Side-chain replacements in a nanobody designed against a peptidase A2 protein

The target was a peptidase A2 domain-containing protein from Chloroflexota.

Target sequence, possibly a single domain: MAVLTFTYDESFDPAMPVVELQLAALETGITSKTIKAMVDSGSDGSMMPIDALEEVGALSVGTAVMSGIWGNRQRVNIYYLSVRIGEHMIRGVRVAGIPTGMDALVGRNLLNQIVMTLNGPANSLEIPMDGLL

Starting nanobody, numbered sequentially along the chain: QVQLVESGGGSVQPGGSLRLSCVVSGYISSIRAVGWFRQVPGKGLEWVSGIYLRPGITYYADSVKGRFTISQDNAKNTVYLQMNSLKPEDTAMYYCAAATSYYVTSNIKTYWGKGTQVTVSS

Predicted structure:
């Protein structure tokens, strides 16, 4: 059984589970460069940098207001698109656009569509490639 | 273990300037955002300004826009608040805070300094 693995991001203490992914827009057929995203099952939504969304030609379908960490309110564009992890495509992911250079994040709207294992002793996140079905 | 030390407070007359410093030390690799808050005696804590350390995007409360400037010096692990055109209503204890996230999420850690007093006497 093949297992896709991603080493935790050790710039965090404790180290942060991450995945590597690409964005894909159905309208253009274009996929983005690989993005490292923080895995946060405590978040209901996902956030992706604006440069990657523009690279794939994604179109905003609306806006939302997000609270910055210090309580400031920020208007962000909302996108629906596909996310590729390895050879698997996760469709219909709602994504907030965040400024380029900020950490990308995948929340439950993506995580609830995959099977993953957090292997803390190995400092790795594991996704069974044939188990995504 | 992140520690924040503010400095640069003091007394000035209206229209004067001060520069606050916030030195961040310890396990700083997880810090994503630094902000300044202030508290006037008898009032709640008020957000003043913030910076997302990467890519250096800055934000300000409406009450300080155009007068205050937040900046960072990554070589010194220091965030500054340049306060110009100070008014008596800017009198407060100023705190810096550091956070491990850009946005409110379930796994945020925040760290606070002890504060530095700013007094603008009329």
């Amino acid at each position: 059984m093949a297992v896709l693995t991603f080493t935790y991001d050790e710039s965090f203490d404790p180290a942060m589970p991450v995945v590597e992914l690409q964005l894909a827009a159905l309208e253009t057929g274009i996929t983005s460069k690989t993005i490292k995203a923080m895995v946060d099952s405590g978040s209901d939504g996902s956030m992706m940098p604006i440069d990657a969304l523009e690279e794939v030609g994604a179109l905003s379908v609306g806006t939302a207001v997000m609270s910055g960490i210090w309580g400031n309110r920020q208007r962000v564009n909302i996108y629906y698109l596909s996310v590729r992890i390895g050879e698997h495509m996760i469709r219909g992911v709602r994504v907030a656009g965040i400024p380029t250079g900020m950490d990308a994040l995948v929340g439950r709207n993506l995580l609830n569509q995959i099977v993953m294992t957090l292997n803390g002793p190995a400092n790795s996140l594991e996704i069974p490639m044939d188990g995504l079905l | 273990q992140v520690q924040l030390v503010e400095s640069g407070g003091g007394s000035v007359q209206p229209g004067g300037s001060l520069r606050l410093s916030c030195v961040v030390s310890g396990y700083i690799s997880s810090i994503r955002a630094v902000g300044w808050f202030r508290q006037v005696p008898g009032k709640g804590l008020e957000w003043v300004s913030g910076i997302y350390l990467r890519p250096g995007i800055t934000y300000y409360a409406d009450s300080v826009k155009g007068r205050f400037t937040i900046s960072q010096d990554n070589a010194k692990n220091t965030v500054y608040l340049q306060m110009n055109s100070l008014k008596p209503e800017d009198t407060a204890m100023y705190y810096c805070a550091a956070a491990t996230s850009y946005y409110v999420t379930s796994n945020i850690k925040t760290y606070w300094g002890k504060g530095t007093q700013v007094t603008v006497s009329s």

The structures and binding effects described here, however plausible, were computed and not measured.

With the starting design as the baseline, the first trial, Ser29Arg + Tyr52Met + Tyr59Phe, kept predicted affinity about level. It put a positive charge in the binder's first binding loop, CDR1, and removed the tyrosine hydroxyls at positions 52 and 59 of CDR2. Neither design could be placed reliably on the target, so the starting design remained the running best.

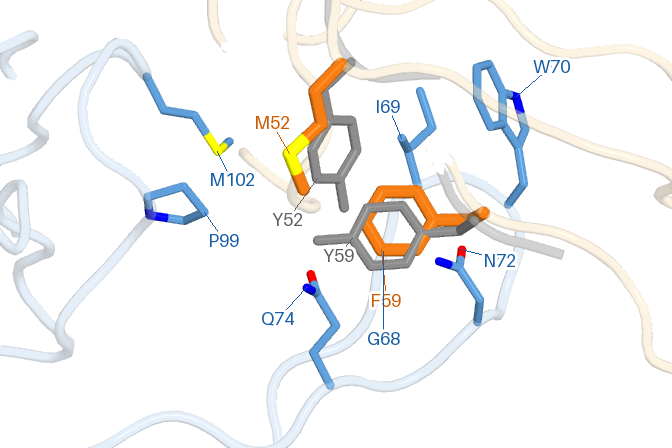
Tyr52Met and Tyr59Phe near target Ile69, Trp70 and Met102, with old side chains gray, new ones orange and target residues blue. These views use one predicted model apiece and draw its polar contacts as dashes; the text follows the consensus of the predictions, so the two can differ.

The Arg54Glu + Pro55Leu change in trial 2 was roughly neutral for predicted binding. It reversed a charge in CDR2 and exchanged a rigid proline for a more flexible hydrophobic residue. There was still no dependable binding position to interpret, and the replacements were dropped.

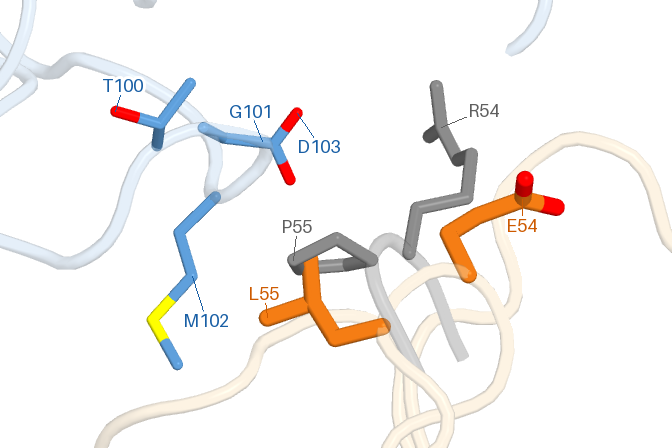
Arg54Glu + Pro55Leu beside target Thr100, Gly101, Met102 and Asp103.

In trial 3, Tyr27Ser + Ser29Tyr + Tyr52Trp basically left computed binding where it was. Moving an aromatic ring along CDR1 and enlarging another in CDR2 did not settle the nanobody on any site, so the starting design stayed.

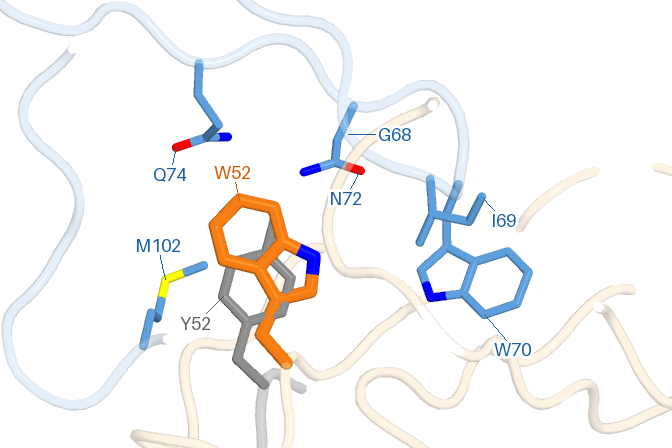
Tyr52Trp with target Ile69, Trp70, Gln74 and Met102.

In the Tyr27Phe + Ala97Tyr variant of trial 4, predicted recognition of the target was better, and a credible complex appeared. Binder Phe27 lay against the target loop of Ser11, Phe12 and Asp13, while Tyr97 in CDR3 packed against target Trp70. A tyrosine ring can cover much more of a tryptophan than an alanine methyl can, and phenylalanine can be buried without needing a hydrogen-bond partner. Either might have helped, but they were not tested apart. Both entered the running best.

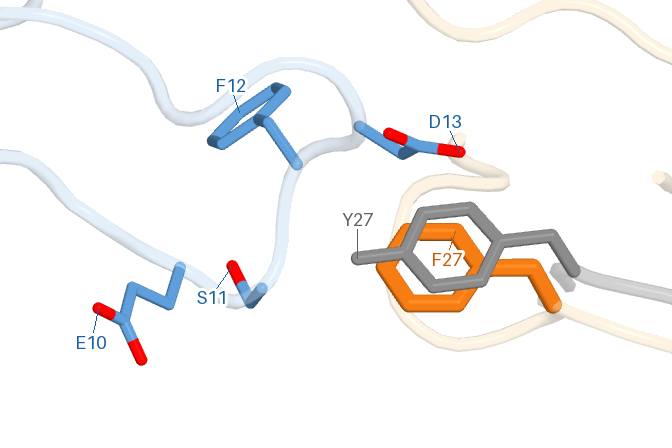
Tyr27Phe beside target Ser11, Phe12 and Asp13.

My reading of the prediction for trial 5 was that Gly50Leu + Ser101Arg greatly weakened binding. Binder Gly50 had only grazed target Trp70, as binder Ser101 had target Ile69, and the variant lost its defined position. Light contact need not mean spare room, and one or both larger side chains may have crowded the interface. The pair was discarded.

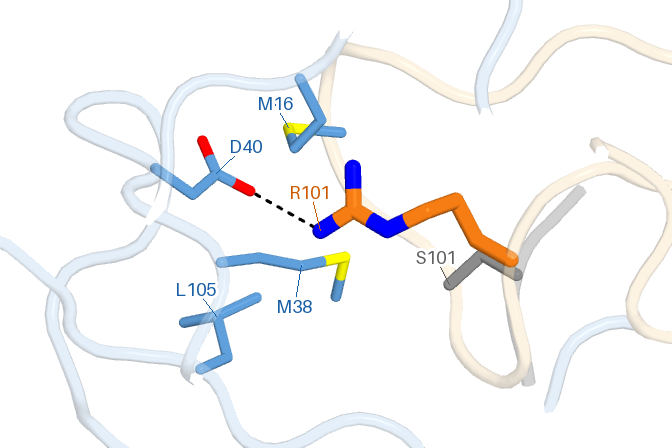
Ser101Arg with target Met16, Met38, Asp40 and Leu105.

Against the running best, Phe27Leu + Ala33Val + Gly50Thr in trial 6 sharply lowered predicted affinity. Binder Phe27 had covered target residues 11 to 13, Ala33 had rested on target Ile69 and Trp70, and Gly50 had skimmed that same tryptophan. No reliable complex remained, and the set was dropped. Branched side chains may have been too bulky near Trp70, consistent with trial 5, although losing the ring at position 27 could also have mattered.

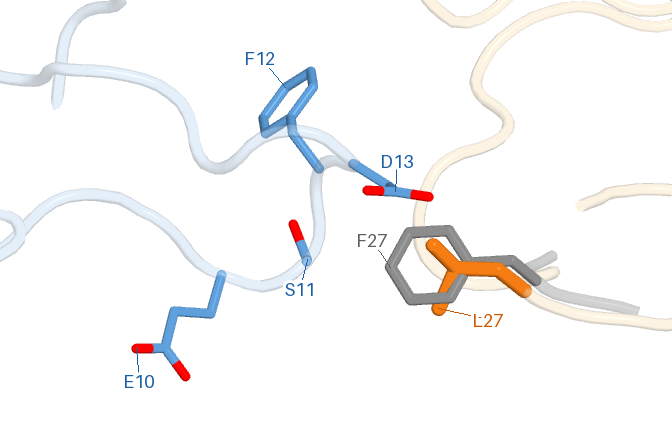
Phe27Leu beside target Ser11, Phe12 and Asp13.

The Tyr52Phe + Pro55Val + Lys109Arg change in trial 7 helped predicted binding and became the running best. Binder Phe52 kept the packing against target Trp70 and Met102 but gave up the hydrogen bond to Gln74. Val55 lay on target Gly101, whereas proline had met Met102. Arg109 made no lasting contact, although lysine had bonded to the backbone of target Asp13.

Elsewhere, binder Val104 gained contact with target Ser67, while binder Arg54, Ile57 and Tyr59 lost their respective contacts with target Gly101, Pro99 and Gln74. The loops seemed to have resettled, but these contacts did not readily explain the gain or single out one replacement.

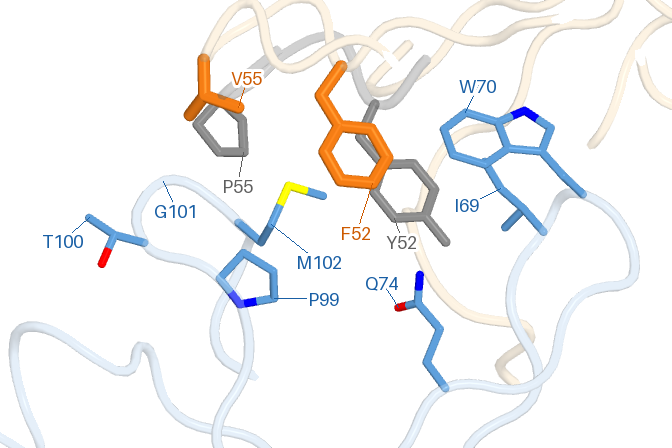
Tyr52Phe and Pro55Val with target Trp70, Gln74, Gly101 and Met102.

In trial 8, Phe27Thr + Ser29Thr + Tyr102Phe basically pushed modelled binding downward and was not kept. Binder position 27 lost its contact with target Asp13, and Thr29 only brushed target Ser11, whose backbone the serine had hydrogen-bonded. Binder Tyr102 had made a backbone hydrogen bond with target Ile69, packed against Trp70, Gln74 and Met102, and bonded to Gln74. Phenylalanine retained only the Met102 contact. Both CDR1 and CDR3 loosened, so either could have caused the decline.

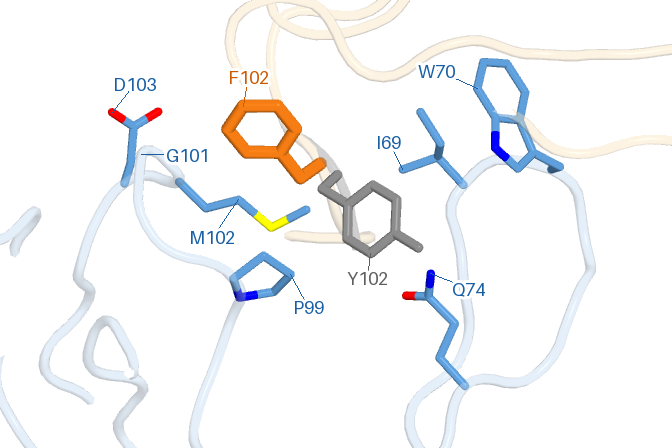
Tyr102Phe with target Ile69, Trp70, Gln74 and Met102.

In the Val55Arg + Ser101His variant of trial 9, predicted recognition was poorer. Binder Arg55 kept valine's contact with target Gly101, and also packed against Thr100 and bonded to its backbone. Binder His101 reached target Met38, whereas serine had lightly touched Ile69. The added contacts did not explain the result, though stripping water from larger polar groups may have cost more than it returned. The running best was unchanged.

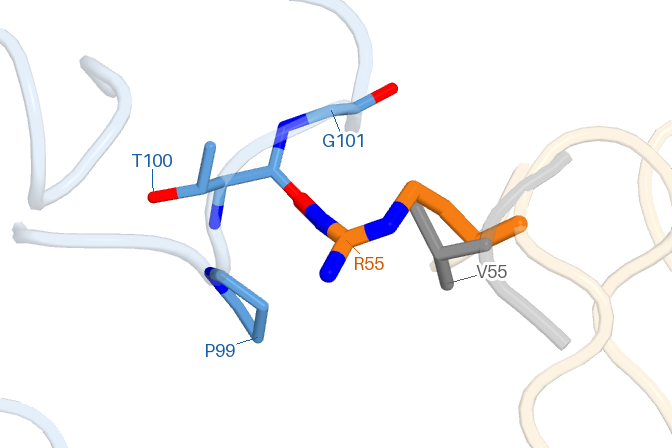
Val55Arg beside target Pro99, Thr100 and Gly101.

My guess from the computation in trial 10 was that Ile108Ala left binding about unchanged. Both side chains made only glancing contact with target Ile69, which suggested that hydrophobic bulk here contributed little to the interface. The running best kept isoleucine.

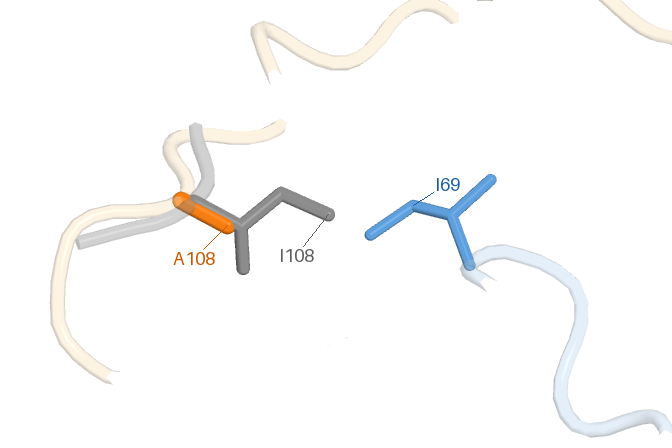
Ile108Ala near target Ile69.

Relative to the running best, Ser30Thr + Tyr102Val + Val104Leu in trial 11 greatly lowered expected affinity. The original binder residues had made backbone-to-backbone hydrogen bonds with target Ser11, Ile69 and Ser67, respectively, and the variant had no trustworthy placement. Such bonds do not use side chains directly, but altered branching can shift the backbone that forms them. Valine also lacked the ring that had met target Trp70, Gln74 and Met102. None of these replacements was retained.

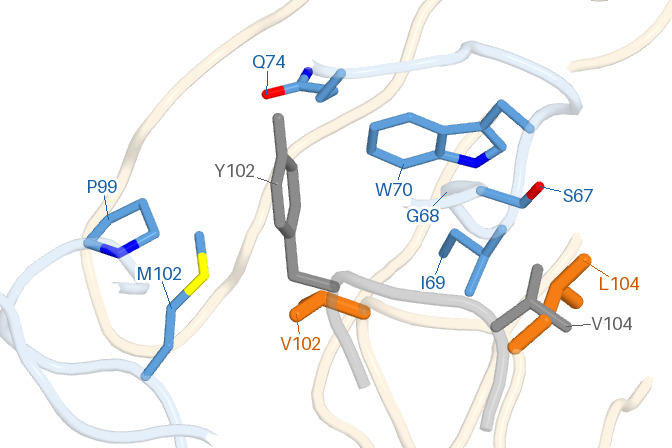
Tyr102Val and Val104Leu with target Ser67, Ile69, Trp70 and Met102.

The Tyr59His + Tyr102Phe + Tyr103Glu change in trial 12 badly hurt predicted binding and was discarded. Binder Tyr59 had leaned on target Trp70, Tyr102 and Tyr103 had both bonded to target Gln74, and Tyr103 had lain against target Met66, Ile98 and Pro99. Afterwards the complex was no longer well defined. A carboxylate facing that hydrophobic patch was a plausible cause, although Tyr102Phe had also been part of the weaker variant in trial 8.

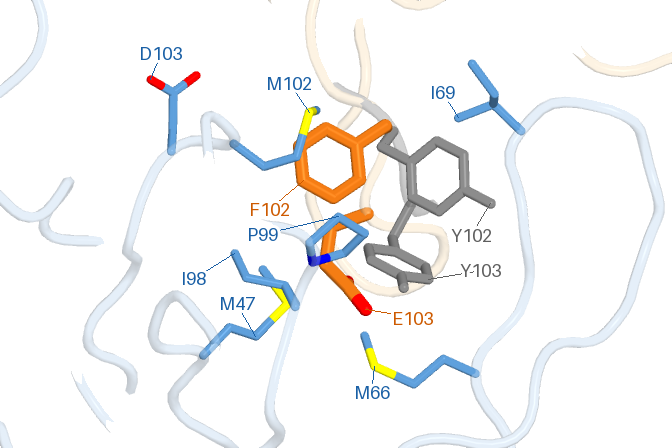
Tyr102Phe and Tyr103Glu, laid onto the earlier design's pose, with target Met47, Met66, Ile98 and Met102.

In trial 13, Ser106Phe basically drove predicted binding down. Binder Ser106 had hydrogen-bonded to target Asp40 and sat against Gly42, and with phenylalanine the nanobody's placement became uncertain. This lone replacement suggested that the site suited a small hydroxyl group, since a phenyl ring needs more room and cannot donate that bond. Serine stayed.

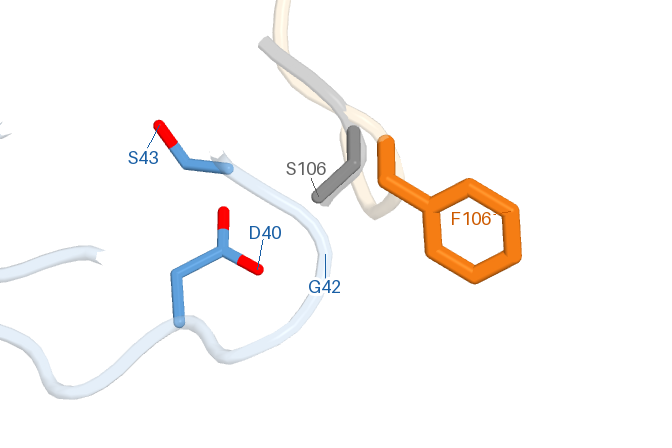
Ser106Phe beside target Asp40, Gly42 and Ser43.

In the Tyr59Ile variant of trial 14, modelled recognition was far better, and it became the running best. Both residues packed against target Trp70, but after the replacement binder Tyr103 gained a hydrogen bond to the backbone of target Asp103. The more compact isoleucine may have fitted the tryptophan better and let CDR3 settle differently. The gain belonged to this replacement alone, though its mechanism was an inference.

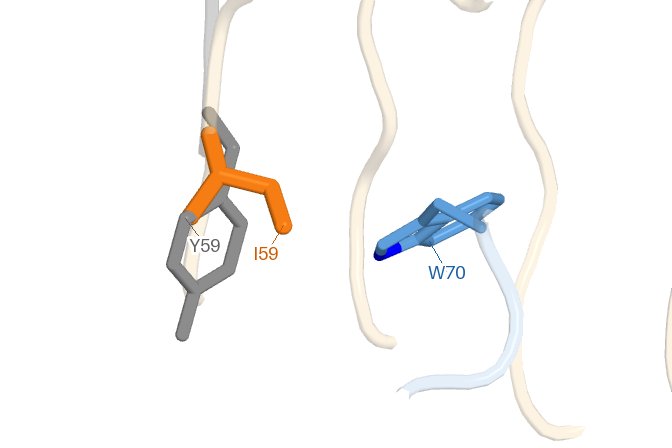
Tyr59Ile beside target Trp70.

I took the prediction in trial 15 to mean that Tyr103Phe weakened binding. The binder's ring still met target Met47, Met66 and Ile98, and it exchanged contact with Leu105 for Met102, but the hydrogen bond to the backbone of target Asp103 disappeared. Since only a hydroxyl was removed, that group probably helped anchor the ring in its hydrophobic surroundings. Tyrosine was retained.

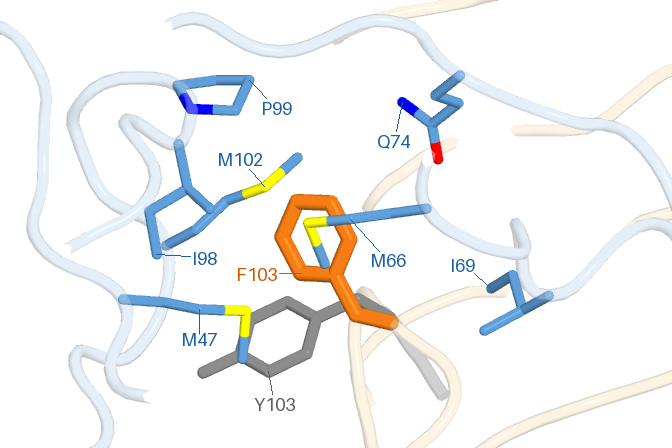
Tyr103Phe among target Met47, Met66, Ile98 and Met102.

With the running best as the baseline, Ile57Met + Tyr103Thr in trial 16 lowered predicted affinity steeply. Binder Ile57 had packed against target Pro99, whereas methionine only skimmed Pro99 and Met102. Binder Thr103 kept target Met47 but lost Met66, Ile98, Leu105 and the bond to Asp103. Threonine was probably too short to span the patch, although the share due to position 57 was unknown. Neither replacement was kept.

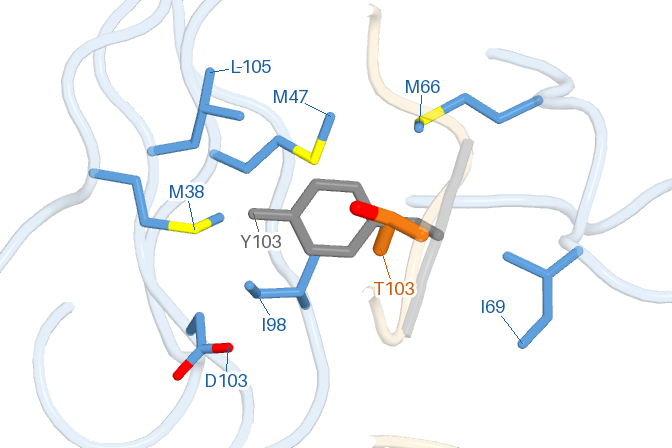
Tyr103Thr among target Met47, Met66, Ile98, Asp103 and Leu105.

The Phe27Gln + Phe52Ile + Ser106Thr change in trial 17 severely hurt computed binding and was dropped. Binder Phe27 had rested on target residues 11 to 13, Phe52 on target Ile69, Trp70 and Met102, and Ser106 had bonded to target Asp40. No convincing complex survived. Losing the aromatic surfaces was a likely cost, and threonine's extra methyl might have crowded target Gly42, but these effects could not be separated.

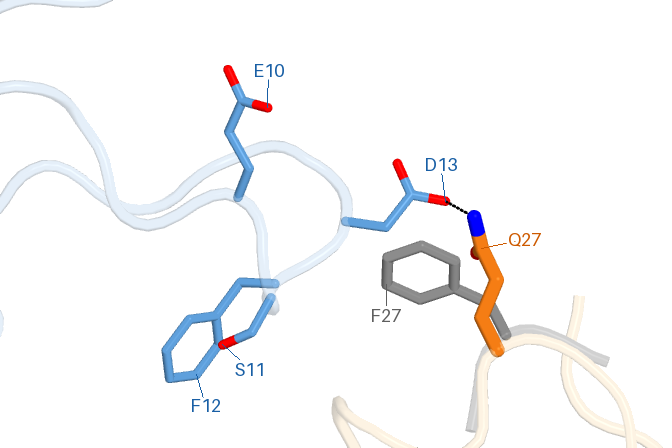
Phe27Gln beside target Ser11, Phe12 and Asp13.

In trial 18, Phe52Tyr basically moved predicted binding nowhere. The binder's ring still lay against target Ile69, Trp70 and Met102, and tyrosine added hydrogen bonds to Trp70 and Gln74. Those bonds may merely have repaid the cost of taking the hydroxyl out of water. The result also cautioned against crediting Tyr52Phe for the gain in trial 7, although the surrounding sequence differed. Phenylalanine stayed.

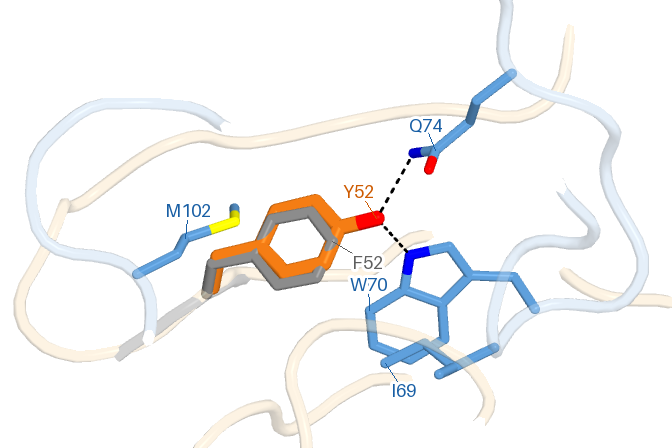
Phe52Tyr with target Ile69, Trp70, Gln74 and Met102.

The overall best was the design from trial 14, carrying Tyr27Phe + Tyr52Phe + Pro55Val + Tyr59Ile + Ala97Tyr + Lys109Arg. It was predicted to bind far better than the starting nanobody, with moderate confidence in its modelled interface.

Final sequence: QVQLVESGGGSVQPGGSLRLSCVVSGFISSIRAVGWFRQVPGKGLEWVSGIFLRVGITIYADSVKGRFTISQDNAKNTVYLQMNSLKPEDTAMYYCYAATSYYVTSNIRTYWGKGTQVTVSS

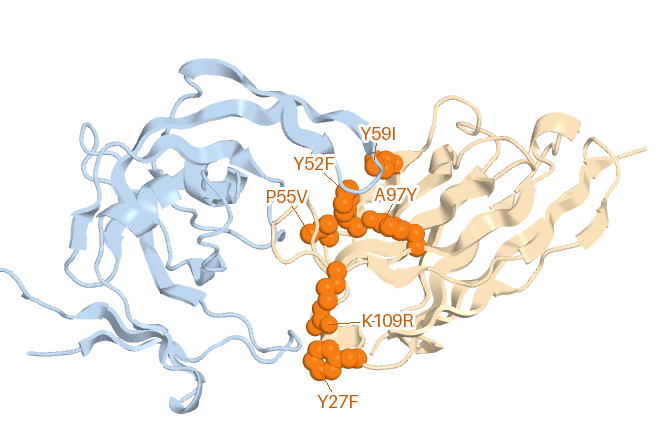
The whole final complex, with the target pale blue, the binder pale orange and side chains that differ from the start as orange spheres.

The predictions favored a binder that surrounded target Trp70 with hydrophobic surface, supplied by Ala33, Phe52, Ile59 and Tyr97 together with framework Phe37 and Trp47. Isoleucine was much preferred to tyrosine at position 59, while either phenylalanine or tyrosine served at 52. In CDR3, the clearest preferences were tyrosine at 103, whose ring met target Met47, Met66, Ile98 and Leu105 while it bonded to the Asp103 backbone, and a small hydrogen-bond donor at 106, facing target Asp40.

With less certainty, because the evidence came from combined replacements, the predictions favored binder Phe27, Ser29 and Ser30 along target residues 11 to 13, Val55 and Ile57 along target residues 99 to 102, and Tyr102 and Val104 in CDR3. Binder Arg32 formed a salt bridge with target Asp103 but was never varied. The predictions argued against a bulky ring at binder position 106 and against removing the hydroxyl at 103. They also disfavored combinations that enlarged positions 33, 50 or 101, removed the ring at 27, replaced Tyr102, or put a short or charged side chain at 103.